Interviewer: The target is a PBP domain-containing protein from Pseudomonadota, with this sequence: MRAFLTFLTLAILSGMPLAQADELLVIANPNVPVAALSPDELASIYLLKTTSWPSGPGIVPVNREASSHVRNTFTELVLRQPLNALNAYWNQMHFKGKVPPLIQESDQAVLAFVQKVPGAIGYISAGTTPQNVKILARVP

The starting design is a 75-residue minibinder: MRILLRALLRAIRRSRLPRRVKRKFLSTLIVLAANGDDDDDDDIFKEIIFYQYYDYYDDYYYDYDYDDDIIIIII

Structure prediction before any mutation:
Amino acid sequence: MRAFLTFLTLAILSGMPLAQADELLVIANPNVPVAALSPDELASIYLLKTTSWPSGPGIVPVNREASSHVRNTFTELVLRQPLNALNAYWNQMHFKGKVPPLIQESDQAVLAFVQKVPGAIGYISAGTTPQNVKILARVP
Amino acid sequence: MRILLRALLRAIRRSRLPRRVKRKFLSTLIVLAANGDDDDDDDIFKEIIFYQYYDYYDDYYYDYDYDDDIIIIII
């Protein structure tokens, strides 16, 4: 049956780009000493490969929950790895005593956390108005 | 607001709710504490964050990944 090919064709014709419909804002505490981050720098932060800001506090990254559209968009566009590869990576990191970033369950909770926690970085839907934070990137 | 938020935090800590449900309540408490009227809410905000990390480390070692739970129990 050609249902898979038909579904894929309809998605393309509808003009449904996977990432361009929902923009994310990458936000950081005002004391974070950088003005912008590239996707590769963001990936290094969220995989715990970069753990400190330049001359500054330790990086405190925050994720949205795995079931959220915001988390899935960030994973797809910034981490750019399939979920089984990320699970294997974090299983290895777990064996080394490393934990993935803390989870906040809403855009408002990410915003509140980032506003008050020095060195914090997170991401939210662009539909959520950021206040009292730096915007370090837009994704895409 | 501080007394109410601390009572809610204590109730959540003592509950047998699923950890996913606890996480949602704790995120709600963070928002409420951040929107408080005075500096007294900063102390409860920090207390809620401390419990979020405590609960997250406990969850990660036991329930985060099926295979990791087996490894943690052995260690």
């Amino acid at each position: 049956m050609r249902a898979f090919l038909t579904f894929l064709t309809l998605a393309i014709l509808s003009g449904m780009p996977l990432a361009q419909a929902d923009e994310l804002l990458v936000i950081a505490n005002p004391n974070v000493p950088v003005a912008a981050l590239s996707p590769d720098e963001l990936a290094s932060i969220y995989l715990l490969k970069t753990t400190s800001w330049p001359s500054g506090p330790g990086i405190v990254p925050v994720n949205r929950e795995a079931s959220s559209h915001v988390r899935n968009t960030f994973t797809e566009l910034v981490l750019r790895q399939p979920l089984n590869a990320l699970n294997a990576y974090w299983n290895q990191m777990h064996f080394k005593g490393k934990v993935p970033p803390l989870i906040q369950e809403s855009d408002q909770a990410v915003l509140a956390f980032v506003q008050k926690v020095p060195g914090a970085i997170g991401y939210i839907s662009a539909g959520t108005t950021p206040q009292n934070v730096k915007i370090l990137a837009r994704v895409p | 607001m501080r007394i109410l938020l601390r009572a809610l935090l204590r109730a959540i800590r003592r509950s047998r709710l699923p950890r996913r449900v606890k996480r949602k309540f704790l995120s709600t408490l963070i928002v409420l504490a951040a929107n408080g009227d005075d500096d007294d809410d900063d102390d409860i905000f920090k207390e809620i964050i401390f419990y979020q990390y405590y609960d997250y480390y406990d969850d990660y070692y036991y329930d985060y990944d099926y295979d990791d739970d087996i490894i943690i129990i052995i260690i």

Where do they meet?

Designer: The site runs from the target's H94, along a loop and strand spanning V99 to E105, to a helix bearing Q108, A109, A112, F113 and K116. On the binder's second helix, R23 and K24 form salt bridges with target E105, and S27 hydrogen-bonds to Q104 and the E105 backbone. On its third helix, D42 and F45 meet target K116, I49 touches F113, and Q52 and a series of tyrosines follow the strand and loop. All structures here are computed, and so is every verdict on whether a mutation strengthens, weakens or maintains binding; nothing is measured.

Interviewer: Take the starting design as the reference, meaning the best so far. What do the binder mutations V31T, Y56F and Y64E do?

Designer: They are predicted to impair binding. T31 keeps target Q108 but loses A109, and E64 gives up the tyrosine's contact with P100. F56 still lies against target P100 to L102 and adds I103, but without a hydroxyl it loses the hydrogen bonds to the P100 and P101 backbone. The pose shifts too, and no single mutation can take the blame.

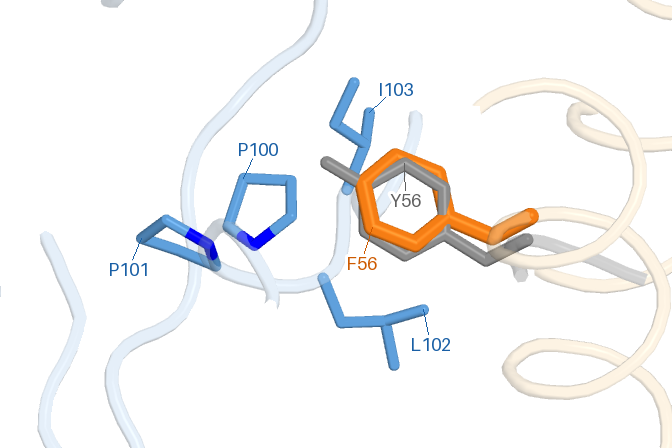
Y56F beside target P100, P101, L102 and I103, with the old side chain gray, the new one orange and target residues blue. Only one of the repeated predictions is pictured each time, with dashes for its possible hydrogen bonds; some don't hold up in repeat predictions, and the text doesn't count them.

Interviewer: What about Y56Q, Y60Q and I73A?

Designer: Predicted affinity is higher, and this variant becomes the reference. In a shifted pose, Q56 hydrogen-bonds to the backbone of target P101 and I103 and rests against L102 and I103. Q60 drops the tyrosine's contacts around target H94, while position 73 has no stable partner before or after. An amide can both donate and accept hydrogen bonds, which suits exposed strand backbone, so Q56 is a plausible source of the gain, though it is not isolated.

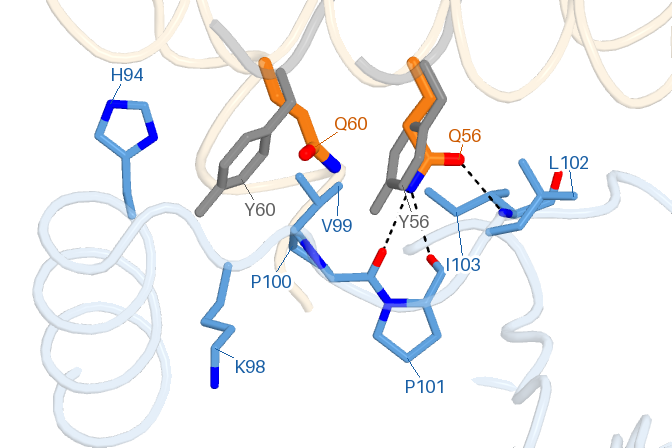
Y56Q and Y60Q with target H94 and the stretch from K98 to I103.

Interviewer: With those mutations carried forward, how do I30Q and I75M fare?

Designer: The pair is predicted to be damaging. Binder I30 only grazes target Q104, A109, A112 and F113, whereas Q30 hydrogen-bonds to Q104 and the A109 backbone. However, binder S27 loses its own bond to Q104, and A34 leaves target A112. Position 75 stays unengaged. The new bonds may not repay the cost of removing water from an amide in mostly nonpolar surroundings.

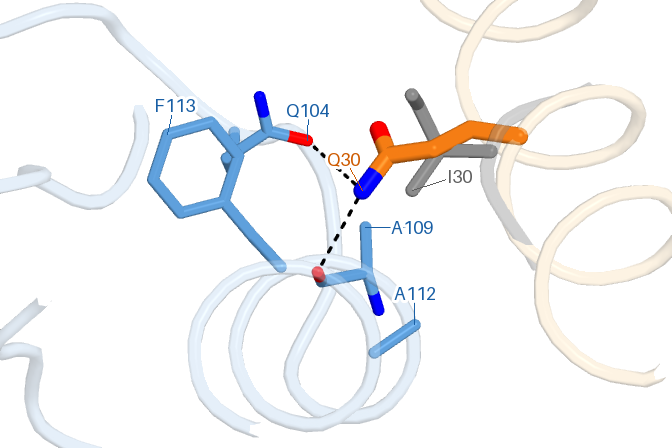
I30Q among target Q104, A109, A112 and F113.

Interviewer: And K24D with F45D?

Designer: Predicted affinity is far lower, and the binder has no reliable placement from which to read contacts. In the reference, K24 lies at the edge of target E105 and F45 covers K116 and V117. I would infer a penalty for putting one acid near another while also removing a broad nonpolar surface.

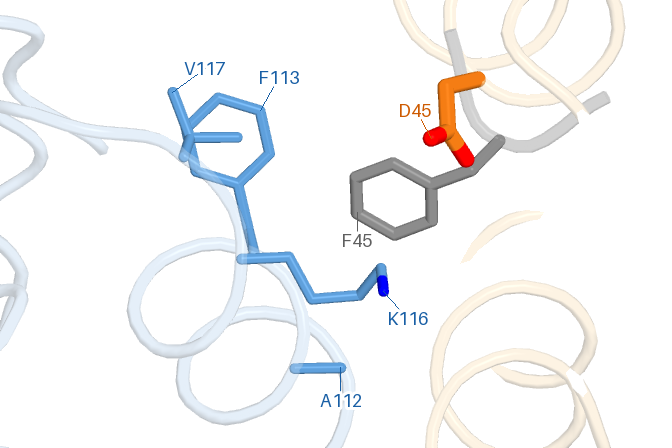
F45D laid onto the reference pose, near target A112, F113, K116 and V117.

Interviewer: What happens with I72D and I75D, at the binder's C-terminal end?

Designer: They are predicted to be tolerated, and the reference stands. Neither position holds a lasting contact, as isoleucine or as aspartate, which may be why the charges matter little. The pose moves, bringing binder K24 against target E105 and taking Y61 off H94.

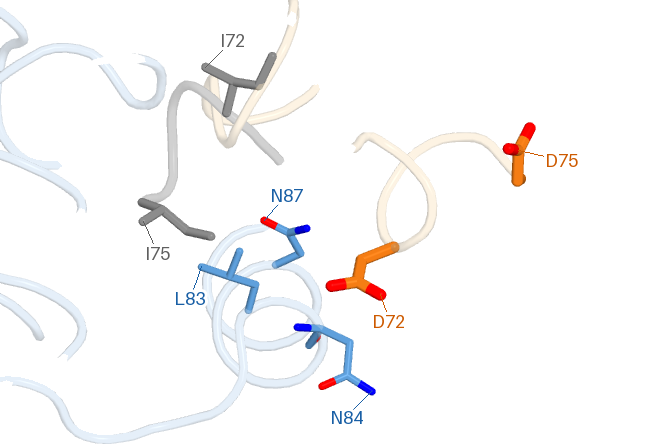
I72D and I75D, with the old binder laid onto the new pose, near target L83, N84 and N87.

Interviewer: How about S27G, I30T and F45M?

Designer: This variant is predicted to impair binding severely, and its pose is uncertain. Glycine removes the hydroxyl that S27 offers to target Q104 and E105, and it tends to destabilize helices. T30 is smaller and more polar than isoleucine, and M45 lacks the ring that covered target K116 and V117. Any of these could contribute.

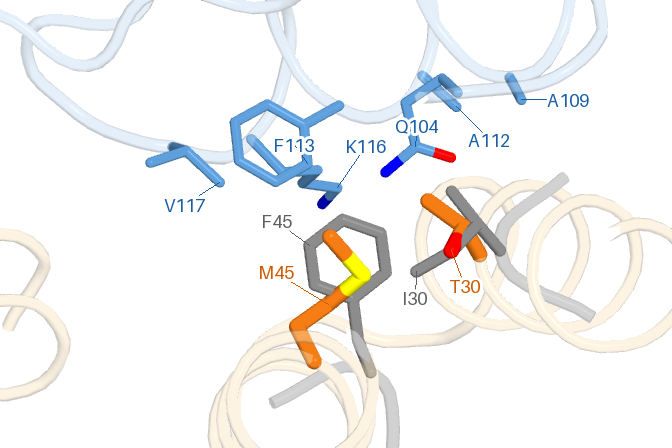
F45M and I30T with target Q104, A109, A112, F113, K116 and V117.

Interviewer: Suppose the mutations are R23F and Q52F.

Designer: Predicted affinity falls sharply, again without a trustworthy pose. Binder R23 normally pairs with target E105, while Q52 lies on L102 and hydrogen-bonds to Q104. Phenylalanine can make neither polar interaction, so this patch seems to need more than hydrophobic bulk.

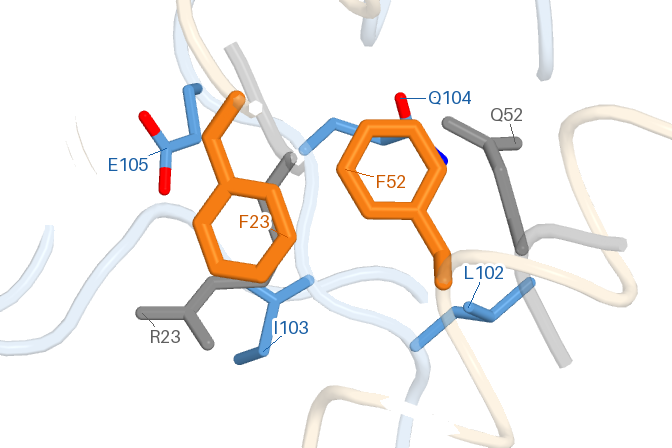
Q52F and R23F beside target L102, I103, Q104 and E105.

Interviewer: What do Q60M and I74G do?

Designer: Predicted binding is essentially unchanged, so neither is kept. M60 reaches target P100, where glutamine had no firm contact, and position 74 remains free. An added contact need not bring a gain.

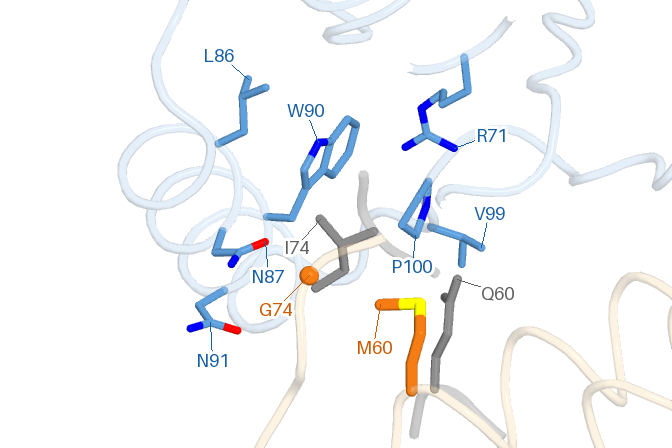
I74G and Q60M with target residues including W90, V99 and P100.

Interviewer: And R23W, I30E and I72V?

Designer: Together they are predicted to be very damaging. W23 lies against target I103 and E105 but cannot keep the salt bridge. E30 hydrogen-bonds to target Q104, the pose shifts, and binder S27 loses its hold on both Q104 and E105. Position 72 still has no partner. As with Q30, a polar residue at 30 may be competing with S27.

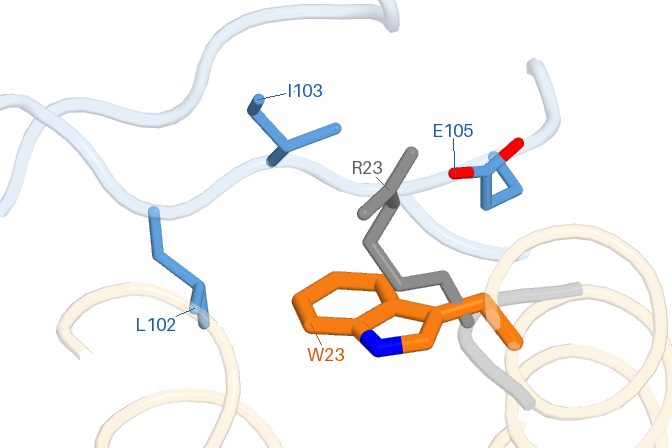
R23W next to target L102, I103 and E105.

Interviewer: What is the verdict on R23H, I30W and Q60W?

Designer: Much lower predicted affinity, with no dependable pose. Histidine is shorter than arginine and mostly neutral, so it is probably a poor partner for target E105. Tryptophan may also crowd the space that I30 occupies near target A109 and F113. The effect of W60 cannot be separated from these.

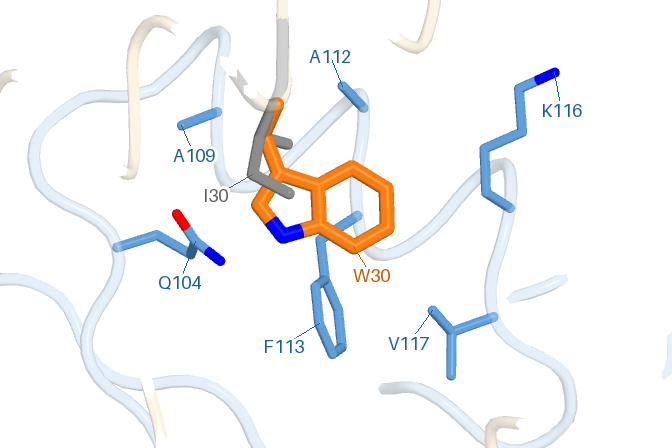
I30W with target Q104, A109, A112, F113, K116 and V117.

Interviewer: How does Q60K with Y64H compare?

Designer: It is predicted to be neutral. Position 64 loses its contact with target H94, while the previously unengaged position 60 hydrogen-bonds to H94 through its backbone. Binder Y57 also gains a bond to the target's L102 backbone, but the rearrangement does not displace the reference.

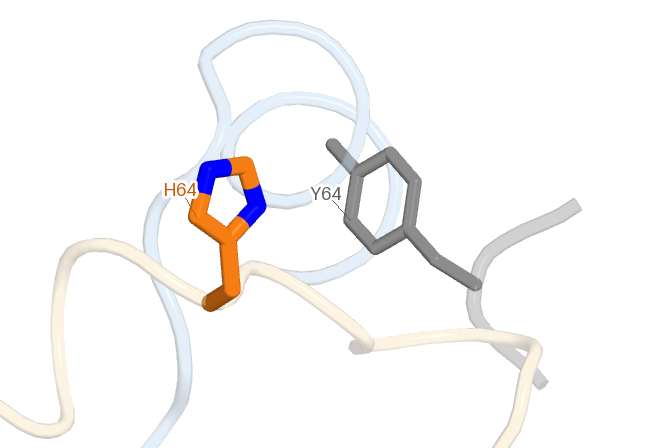
Y64H, with the old binder laid onto the new pose and no target residue close enough to draw.

Interviewer: Q60Y and A73I restore two starting residues. What follows?

Designer: Predicted affinity stays about level, so the reference keeps Q60 and A73. In a shifted pose, Y60 regains target H94 and P100, and I73 brushes W90 and P100. This variant differs from the starting design only by Y56Q, which points to that glutamine as the source of the earlier gain.

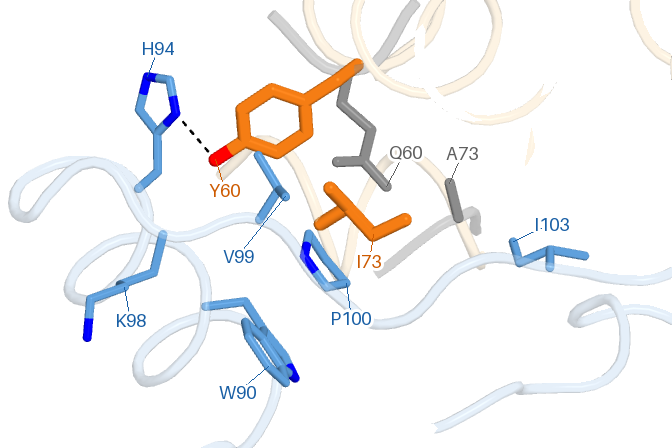
Q60Y and A73I with target W90, H94, K98, V99, P100 and I103.

Interviewer: What about Y57W, Y64F and I74L?

Designer: These are predicted to be tolerated, with no gain. Position 57 trades target V99 for H94, position 64 leaves H94, and 74 stays free. As the pose moves, binder F45 picks up target F113 and R23 loses its salt bridge to E105, so that bridge is apparently not indispensable in every pose.

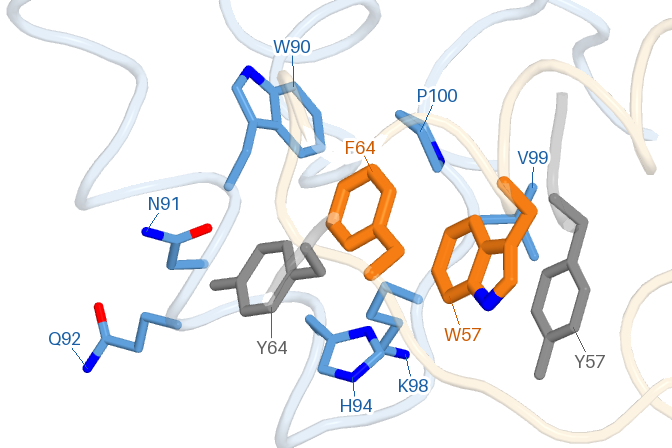
Y57W and Y64F near target residues including W90, H94, V99 and P100.

Interviewer: And R23H together with F45W?

Designer: The combination is predicted to impair binding. H23 exchanges the salt bridge with target E105 for a hydrogen bond to the I103 backbone. W45 keeps target K116 but loses V117, and binder D42 no longer pairs with K116. New packing elsewhere, including binder Y53 on target F113, seems not to make up for those losses.

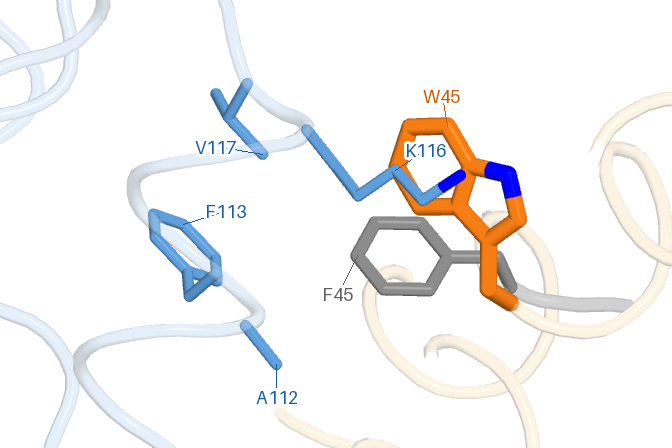
F45W beside target A112, F113, K116 and V117.

Interviewer: What if Q60K comes with I72E?

Designer: Predicted affinity hardly moves, and the reference is retained. K60 only skims target H94, and E72, like the isoleucine before it, finds no lasting partner. Both positions appear peripheral enough to accept a charge.

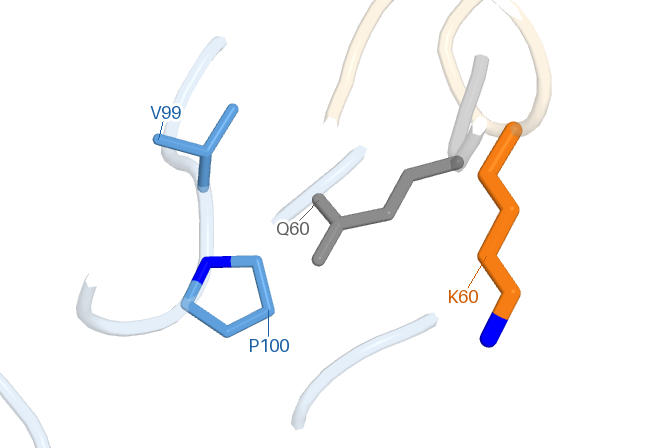
Q60K with target V99 and P100.

Interviewer: How does F45D fare alongside I71V?

Designer: Predicted affinity is lower. D45 forms a salt bridge with target K116, but binder D42 loses its own, so one bridge merely replaces another. The contact with target V117 goes, and in the shifted pose binder Q56 loses its bond to P101. Position 71 has no steady contact either way, making F45D the likelier cause. The much larger drop when F45D accompanies K24D suggests that an acid at 24 does additional harm.

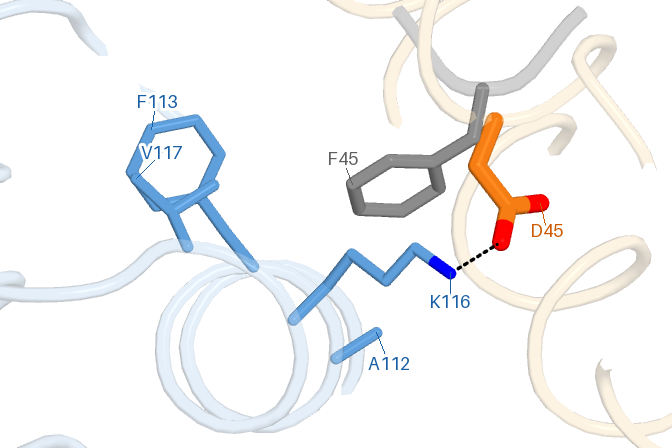
F45D among target A112, F113, K116 and V117.

Interviewer: What do L8R and I30L give?

Designer: They are predicted to be advantageous, and this variant is the new reference. Where I30 made only glancing contacts, L30 settles against target F113. The pose adjusts, with binder F45 moving from target V117 to A112 and A34 leaving A112. Leucine stays nonpolar but branches farther from the backbone, which may fit this spot better. Position 8 has no stable target contact before or after, though an indirect contribution from R8 remains possible.

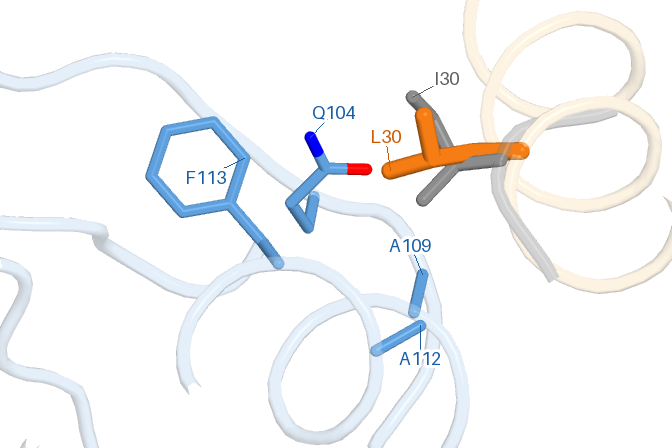
I30L with target Q104, A109, A112 and F113.

Interviewer: On that reference, what about P18S, A33V and F50K?

Designer: They are predicted to be damaging and are not kept. None of these positions holds the target before or after, and binder Y61 even gains a hydrogen bond to the target's K98 backbone. The contacts do not explain the result; an effect on the binder's own fold is only a guess.

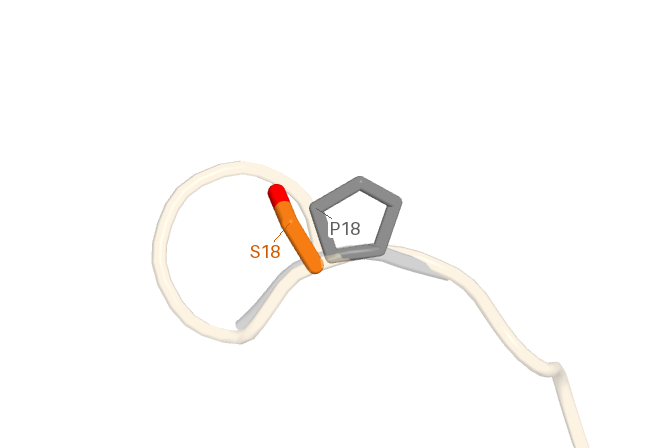
P18S, with no target residue close enough to draw.

Interviewer: Which design is best overall?

Designer: The one carrying L8R, I30L, Y56Q, Y60Q and I73A. Its predicted affinity is higher than the starting design's, and its interface is modelled with confidence. Its sequence is: MRILLRARLRAIRRSRLPRRVKRKFLSTLLVLAANGDDDDDDDIFKEIIFYQYYDQYDDQYYDYDYDDDIIIAII

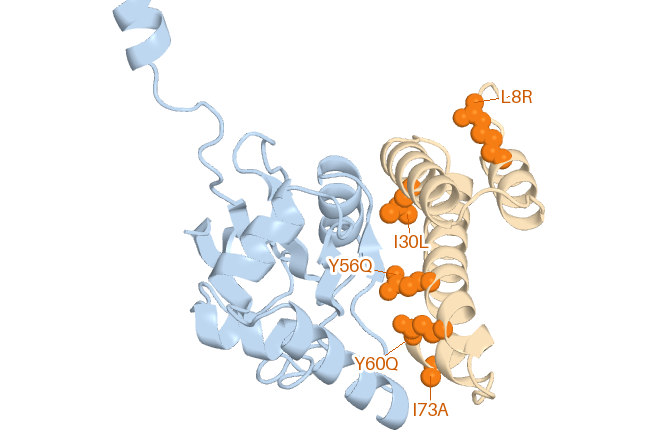
The whole final complex, with the target pale blue, the binder pale orange and side chains that differ from the start as orange spheres.

Interviewer: So what does this target want from a binder?

Designer: The predictions favor polar partners along the target's strand and nonpolar ones against its helix. Along the strand, that means glutamine at binder position 56 for the backbone of P101 and I103, which is the best-supported gain. S27 and Q52 supply hydrogen bonds to target Q104, R23 and K24 offer positive charge to E105, and Y53 and Y57 cover L102 and V99.

Against the helix, they favor leucine at 30 alongside I49 on target F113, V31 on Q108 and A109, and phenylalanine at 45 on A112 and K116, with D42 providing the salt bridge. Binder positions 60, 64 and 72 to 75 accept a range of residues with little predicted change.

They argue against polar or very large residues at 30, an acid at 24, and replacing R23, S27, F45 or Q52, although those warnings all come from combined mutations. They also give little reason to add a hydrogen bond or salt bridge that takes its target partner away from another binder residue.